# Nanobody edits against a bacterial ferritin-like diiron protein

The target is a ferritin-like diiron domain-containing protein from Bacteria.

Target sequence: MDKEKVIECLNELLENELAGVVRYSHYAFMVFGHNRIPICSWLRSQAQESLTHANQIGEHITALGGHPSLKIGSLLESNKHKINDILKESLGHETHQVSVLHKLLKMVEGKSILLEEFAREMIVDEEMHIAEVEKMIKEPK

Starting nanobody, numbered sequentially rather than by an antibody scheme: QLQLVESGGGLVQAGGSMRLSCAASRNIVDYAVGWHRQAPGKQRELVAKIKGDITIYADSVKGRFTISRDNTKNTVYLQMNSLKVEDTAVYYCAAREIGEAKKYWGQGTQVTVSS

A model of the two together, with the target as the first chain:
């Protein structure tokens, strides 16, 4: 296992999760309309989930002897207020995170049971989240 | 504090069916809940997970097992059909509230599939 490359990948994941905290908090401010109350509650819960993931990643970095990044991943000032526009933006963010998680899994699979299990659990959580967002965006028939 | 109690395990013949229950001590609407299993000498593995309306299954159980939730009873079920000897394991219920780090585990229930 290339420990330095694994730490770099974990730091990319960490930076994206910290960006998720900021993104989801901001999205909750931007939602307008009569459905605001339940959607804001859901968005704030996603900010908390992102922080939980960031904490888990940070602990793995320090357990490997790495230094957790202070950088925040990509943020976007799109000025959107419609729920579906906000959700489409979040879907892009989450889809990118899944791609980085697969990169991590490739580096640790068969080499670290702990990190392999962590990567697989994170992928499951993110794919379930993406599936929920896709249902929320989809037009009712 | 969330407590999880599994029930419904036991001995069953191959090809048979069994339903496991995971009773939670409080409302679990905002939890992701999963079934894991551990066979002797093997690592614990995820079998099925439910979060909101989304379900996911391990490849080894797809089409045979169904996870479901009854929020009025604070209970998650695992319906296991077409059971194989390979499904023999201790089955654990696990839950984590969305946005929280702590994962809660039940004590486990033994499932034994005989030929």
């Amino acid at each position: 296992m290339d420990k330095e490359k694994v730490i770099e990948c974990l730091n990319e994941l960490l930076e994206n999760e910290l960006a998720g905290v900021v993104r989801y908090s901001h999205y909750a401010f931007m939602v307008f309309g009569h459905n605001r109350i339940p959607i804001c509650s859901w968005l704030r819960s996603q900010a908390q989930e992102s922080l939980t993931h960031a904490n888990q990643i940070g602990e793995h970095i320090t357990a490997l002897g790495g230094h957790p990044s202070l950088k925040i991943g990509s943020l976007l000032e799109s000025n959107k207020h419609k729920i579906n526009d906000i959700l489409k933006e979040s879907l892009g963010h989450e889809t990118h995170q899944v791609s980085v998680l697969h990169k991590l899994l490739k580096m640790v699979e068969g080499k670290s049971i702990l990190l392999e299990e962590f990567a697989r659990e994170m992928i499951v959580d993110e794919e379930m989240h993406i599936a929920e967002v896709e249902k929320m965006i989809k037009e009712p028939k | 504090q969330l407590q999880l109690v599994e029930s419904g395990g036991g001995l069953v013949q191959a090809g048979g069916s069994m339903r496991l229950s995971c009773a939670a001590s409080r409302n679990i609407v905002d939890y992701a809940v999963g079934w894991h299993r551990q066979a002797p000498g093997k690592q614990r593995e995820l079998v099925a997970k439910i979060k909101g309306d989304i379900t996911i299954y391990a490849d080894s159980v797809k089409g045979r097992f169904t996870i479901s939730r009854d929020n009025t009873k604070n209970t998650v079920y695992l319906q296991m059909n077409s059971l194989k000897v390979e499904d023999t394991a201790v089955y654990y219920c696990a839950a984590r509230e969305i946005g929280e780090a702590k994962k809660y585990w039940g004590q486990g229930t033994q499932v034994t599939v005989s030929s």

Every structure and binding outcome here comes from computation, not from experiment.

## D53K

Binder D53, in CDR2, only grazes target K135. What happens when it becomes lysine?

Result: Predicted affinity decreases sharply, and the starting design remains the incumbent, the best so far. The variant cannot be placed reliably on the target. Repulsion from target K135 is possible, but so slight a contact does not explain the size of the loss.

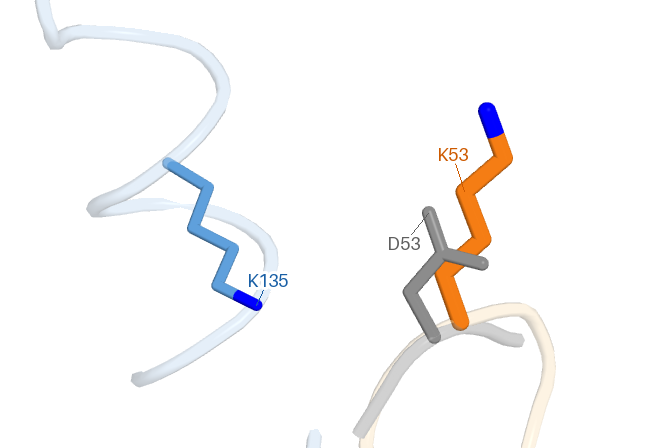
D53K near target K135, with the old side chain in gray, the new one in orange and the target in blue. In every panel, a dashed line is a polar contact in that particular model; the text follows the consensus of the predictions, so the two can differ.

## G99A

The backbone of binder G99, in CDR3, hydrogen bonds to target E49 and T52. How does the design fare with alanine here?

Result: Predicted affinity is far lower, so glycine stays. No dependable binding pose emerges. The loop may need glycine's small size or backbone freedom to approach the target helix.

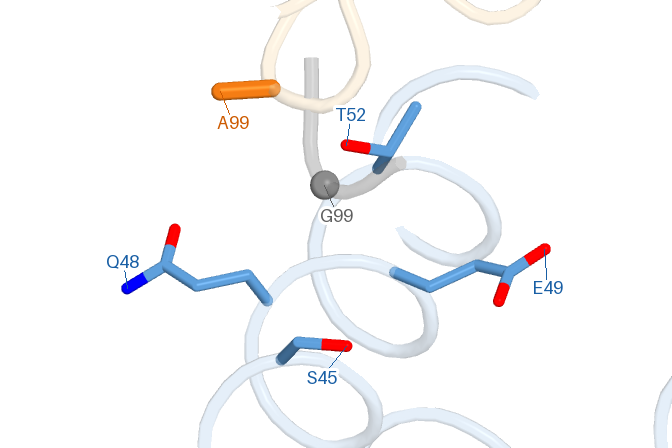
G99A with target S45, Q48, E49 and T52.

## K49Y

Binder K49, in CDR2, forms a salt bridge with target D125 and lies against target M128. What does tyrosine do in its place?

Result: The design is far inferior by the score and is set aside. Its position on the target is uncertain. Tyrosine has no positive charge to offer target D125, which probably contributes.

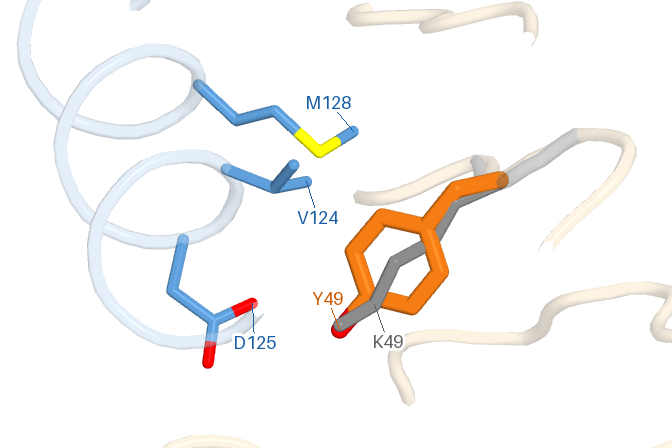
K49Y, laid onto the earlier design's pose, with target V124, D125 and M128.

## G99Y

Binder G99 meets target E49 and T52 through backbone hydrogen bonds. What if it gains the aromatic side chain of tyrosine?

Result: Predicted affinity decreases greatly, and the incumbent stands. As with alanine, the modelled complex is too uncertain to read. Similar losses with a methyl group and a ring suggest that glycine itself is what matters.

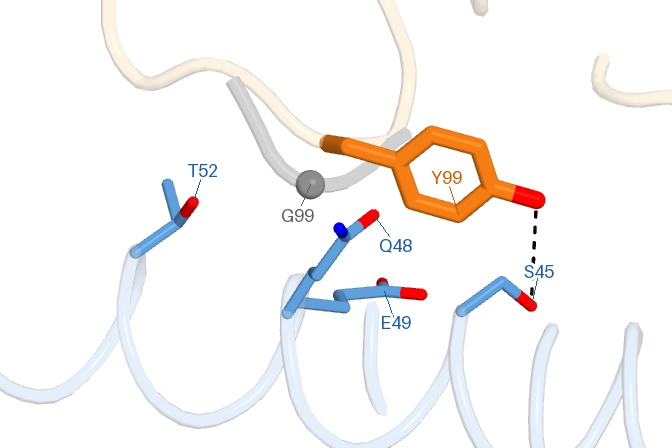
G99Y beside target S45, Q48, E49 and T52.

## E100N

Binder E100, in CDR3, makes only slight contact with target T52. What follows from swapping it for the shorter, neutral asparagine?

Result: Predicted affinity increases, and E100N is carried forward. Asparagine touches target T52 just as lightly, so the contacts do not explain the gain. Removing a negative charge may help near a target surface rich in acidic residues.

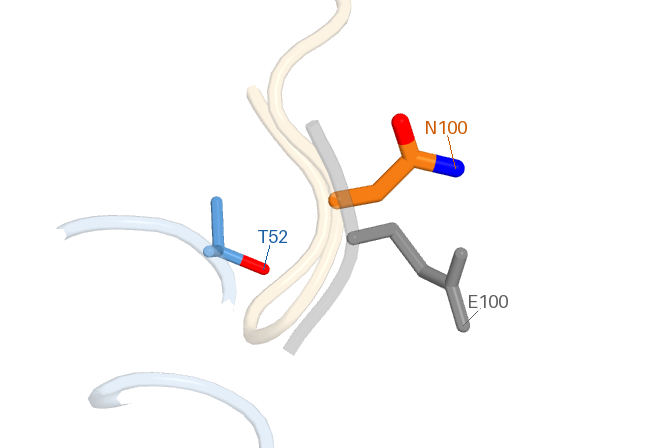
E100N with target T52.

## I56Y

In the incumbent, binder I56 of CDR2 rests against target V124 and M128. How does tyrosine compare?

Result: Predicted affinity is much higher, and I56Y joins E100N in the incumbent. Tyrosine meets the same target residues. Its broad ring probably covers this hydrophobic patch more fully than branched isoleucine does, improving the fit without a new partner.

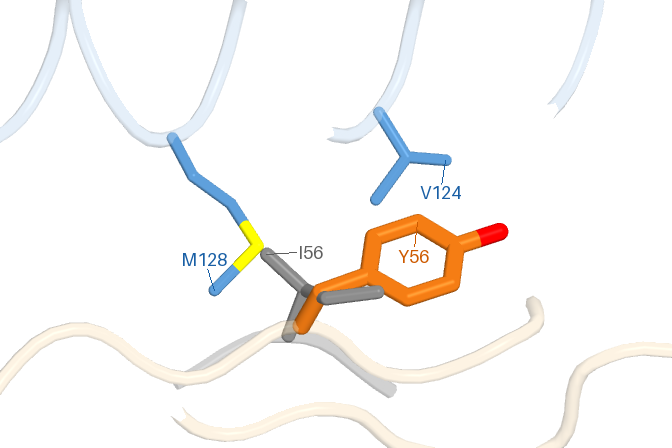
I56Y with target V124 and M128.

## G52R

Binder G52, in CDR2, has no lasting contact with the target. What is the effect of placing arginine there?

Result: The design is superior by the score and becomes the incumbent, carrying G52R/I56Y/E100N. Arginine lies along target E132 and forms a salt bridge with it, the likely source of the gain. That appears to outweigh two possible costs: binder D53 now sits near the like charge of target E132, and binder I98 loses its packing against target E49.

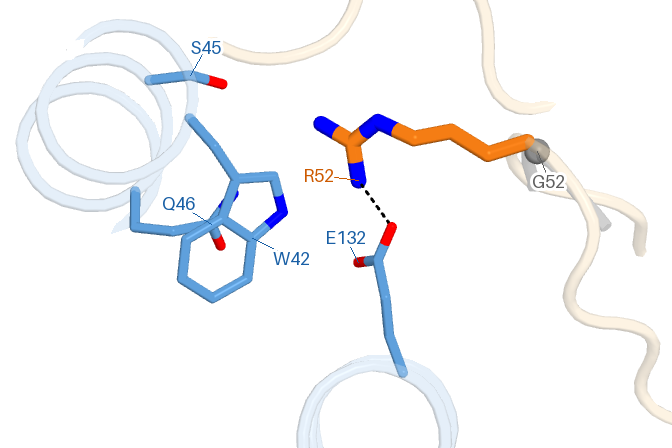
G52R among target W42, S45, Q46 and E132.

## K49R

Binder K49 pairs with target D125 and leans on target M128. What happens with arginine, which keeps the positive charge?

Result: Predicted affinity is lower, so lysine is retained. Arginine preserves both contacts and adds a salt bridge to target E121, while binder H36 gains a hydrogen bond to the same glutamate. These additions do not account for the decline, though the bulkier guanidinium group may fit less comfortably.

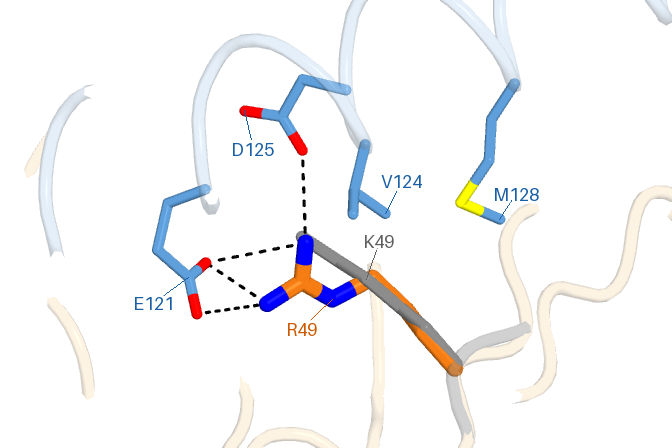
K49R with target E121, V124, D125 and M128.

## K49I

Binder K49 offers a charge to target D125 and a hydrocarbon stem to target M128. How does purely hydrophobic isoleucine fare?

Result: There is a large decrease in predicted affinity, and the edit is dropped. Isoleucine still contacts target M128 but cannot form the bridge to target D125. Binder K51 gains a salt bridge with target E49, apparently too little to compensate. Packing alone seems insufficient at binder position 49.

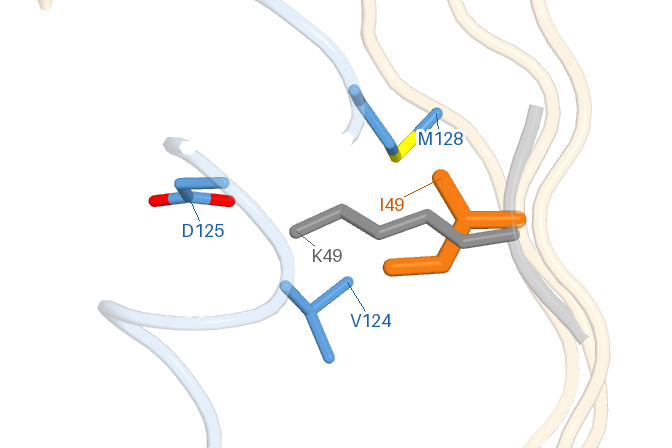
K49I with target V124, D125 and M128.

## R52Y

Binder R52 engages target E132 through both packing and a salt bridge. What does a change to tyrosine bring?

Result: This design is inferior by the score, and arginine stays. Tyrosine only brushes target W42, Q46 and E132. Such glancing contacts are probably a poor exchange for a close pairing of opposite charges.

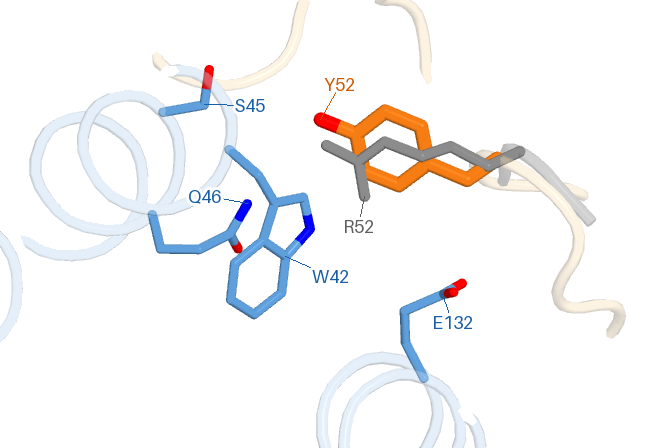
R52Y among target W42, S45, Q46 and E132.

## K103R

In the incumbent, binder K103 of CDR3 forms a salt bridge with target E121. How does arginine perform here?

Result: Predicted affinity is essentially unchanged, and the incumbent keeps lysine. Arginine makes the same salt bridge, suggesting that either positive side chain serves at this position.

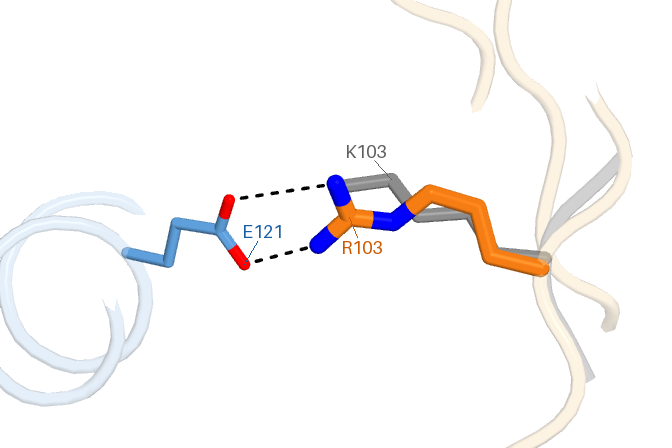
K103R with target E121.

## G99N

Binder G99 still hydrogen bonds through its backbone to target E49 and T52. What if it becomes polar asparagine?

Result: Predicted affinity decreases, so the edit is not kept. Asparagine contacts target Q48 and retains the backbone bond to target T52, but not the one to target E49. Binder R96 loses its salt bridge to that glutamate while binder K51 gains one, and binder R52 no longer lies against target E132. The added side chain seems to shift the loop and disturb contacts beyond it.

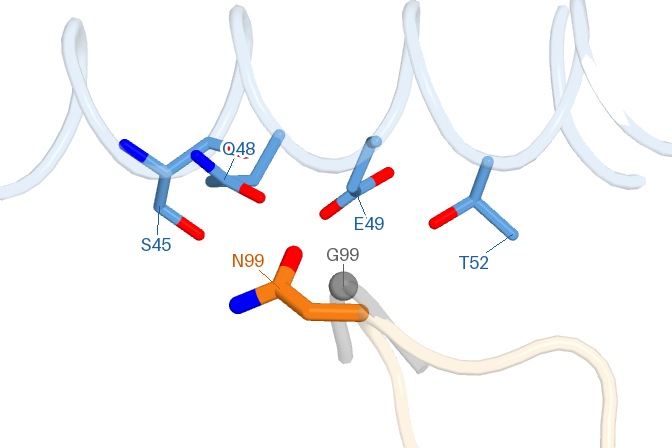
G99N with target S45, Q48, E49 and T52.

## D53F

Binder D53 lies close to target E132, and both are negatively charged. What comes of substituting uncharged phenylalanine?

Result: Predicted affinity is far lower, and aspartate remains. The ring finds no stable contact with the target, and binder R52 loses its packing against target E132. Since lysine also fares badly here, aspartate may help shape the CDR2 turn, a role that target contacts would not reveal.

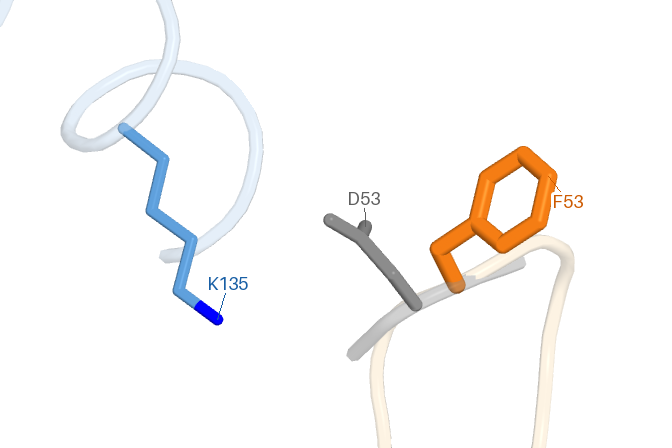
D53F with target K135.

## Y56R

Binder Y56 covers target V124 and M128. How does the design respond to a long, positively charged arginine there?

Result: It is far inferior by the score, so tyrosine is kept. Arginine contacts target M128 but gives up target V124, while binder D53 gains a salt bridge with target K135. A flexible, charged side chain probably suits this hydrophobic patch much less than a ring does.

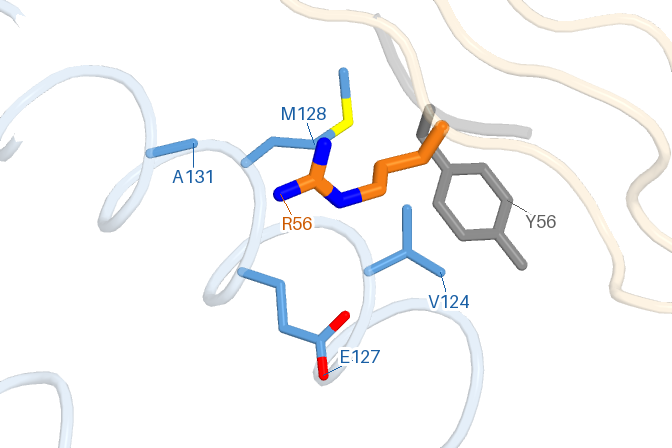
Y56R with target V124, E127, M128 and A131.

## G99S

What happens when small, polar serine replaces binder G99, whose backbone bonds to target E49 and T52?

Result: Predicted affinity is lower than the incumbent's, and glycine stays. Like asparagine, serine rests on target Q48 and keeps only the backbone bond to target T52. Target E49 again trades its salt bridge with binder R96 for one with binder K51, and binder R52 loses its packing on target E132. The repeated pattern suggests that even a small side chain displaces the loop.

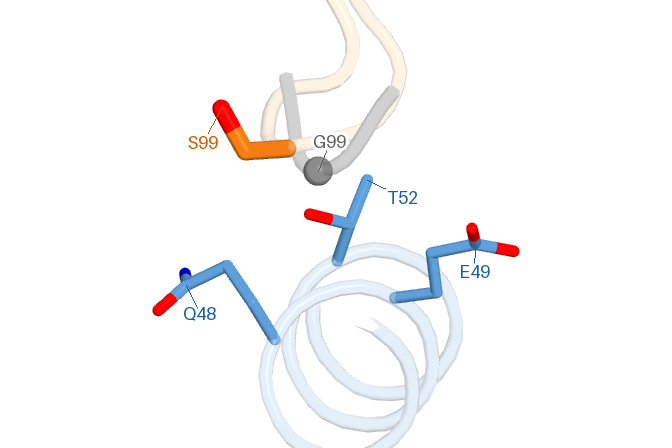
G99S with target Q48, E49 and T52.

## N100L

Binder N100 has only a glancing contact with target T52. What does leucine, similar in size but hydrophobic, do here?

Result: Predicted affinity decreases, and asparagine is retained. Leucine is equally marginal against target T52. Elsewhere, binder R44 gains a salt bridge with target E117 and binder I98 regains contact with target E49, so the contacts leave the loss unexplained. A position so loosely engaged may face solvent and prefer a neutral polar group.

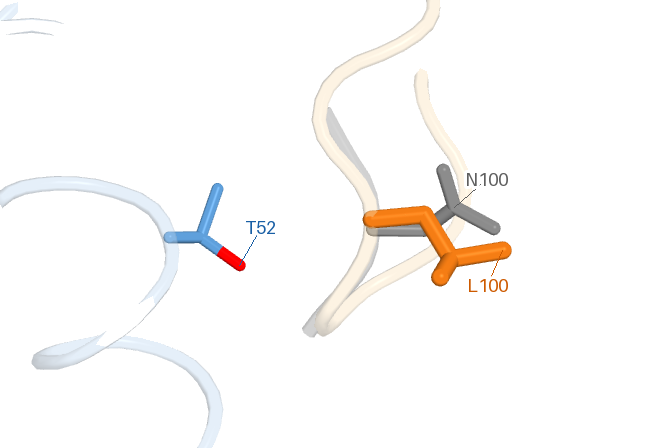
N100L with target T52.

## K51F

In the incumbent, binder K51 of CDR2 lightly touches target E49, M128 and E132. What if it becomes phenylalanine?

Result: Predicted affinity decreases steeply, leaving the incumbent in place. The ring merely grazes target M128. Binder R52 and I54 both lose their packing against target E132, and binder Y56 comes away from target M128. Lysine may help seat CDR2 between the acidic target residues, despite making little direct contact.

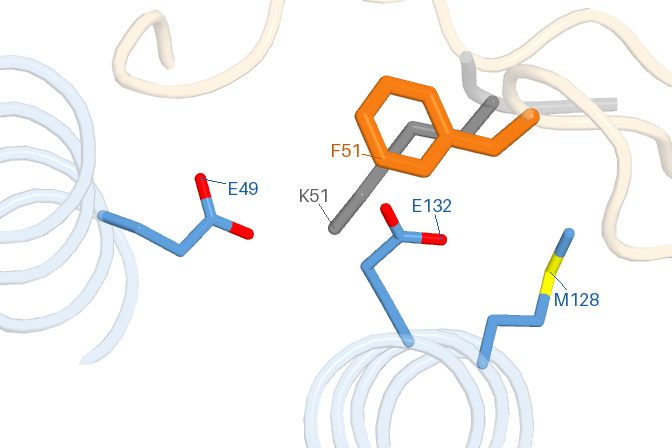
K51F with target E49, M128 and E132.

## G52R/I56Y/E100N

The best design overall carries G52R/I56Y/E100N. Its predicted affinity is far higher than that of the start, and its interface is modelled with confidence.

Final sequence: QLQLVESGGGLVQAGGSMRLSCAASRNIVDYAVGWHRQAPGKQRELVAKIKRDITYYADSVKGRFTISRDNTKNTVYLQMNSLKVEDTAVYYCAAREIGNAKKYWGQGTQVTVSS

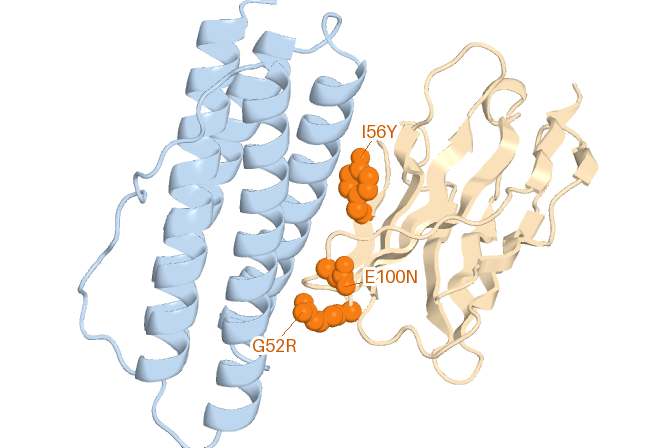
The whole final complex, with the target in pale blue, the binder in pale orange and the side chains of G52R/I56Y/E100N as orange spheres.

## What does this target want from a binder?

The predictions favor hydrophobic cover for the helical surface around target V124 and M128. An aromatic tyrosine at binder position 56 spans both and does much better than isoleucine or arginine. Binder framework residue L46 also meets target V124, while binder I54 lies against target M128, A131, E132 and K135.

Around that patch, the predictions favor positive side chains facing the target's acids. Binder K49 pairs with target D125, binder R52 with target E132, binder R96 with target E49 and D125, and binder K103 with target E121. Lysine is preferred at binder position 49, whereas lysine and arginine do about equally well at 103.

In the binder's loops, they favor glycine at 99 for its backbone bonds to target E49 and T52, neutral polar asparagine at 100, and keeping K51 and D53 despite their sparse contacts. The binder edits they disfavor are a side chain at 99, loss of charge at 49 or 52, arginine at 49 or 56, phenylalanine at 51 or 53, lysine at 53, and glutamate or leucine at 100.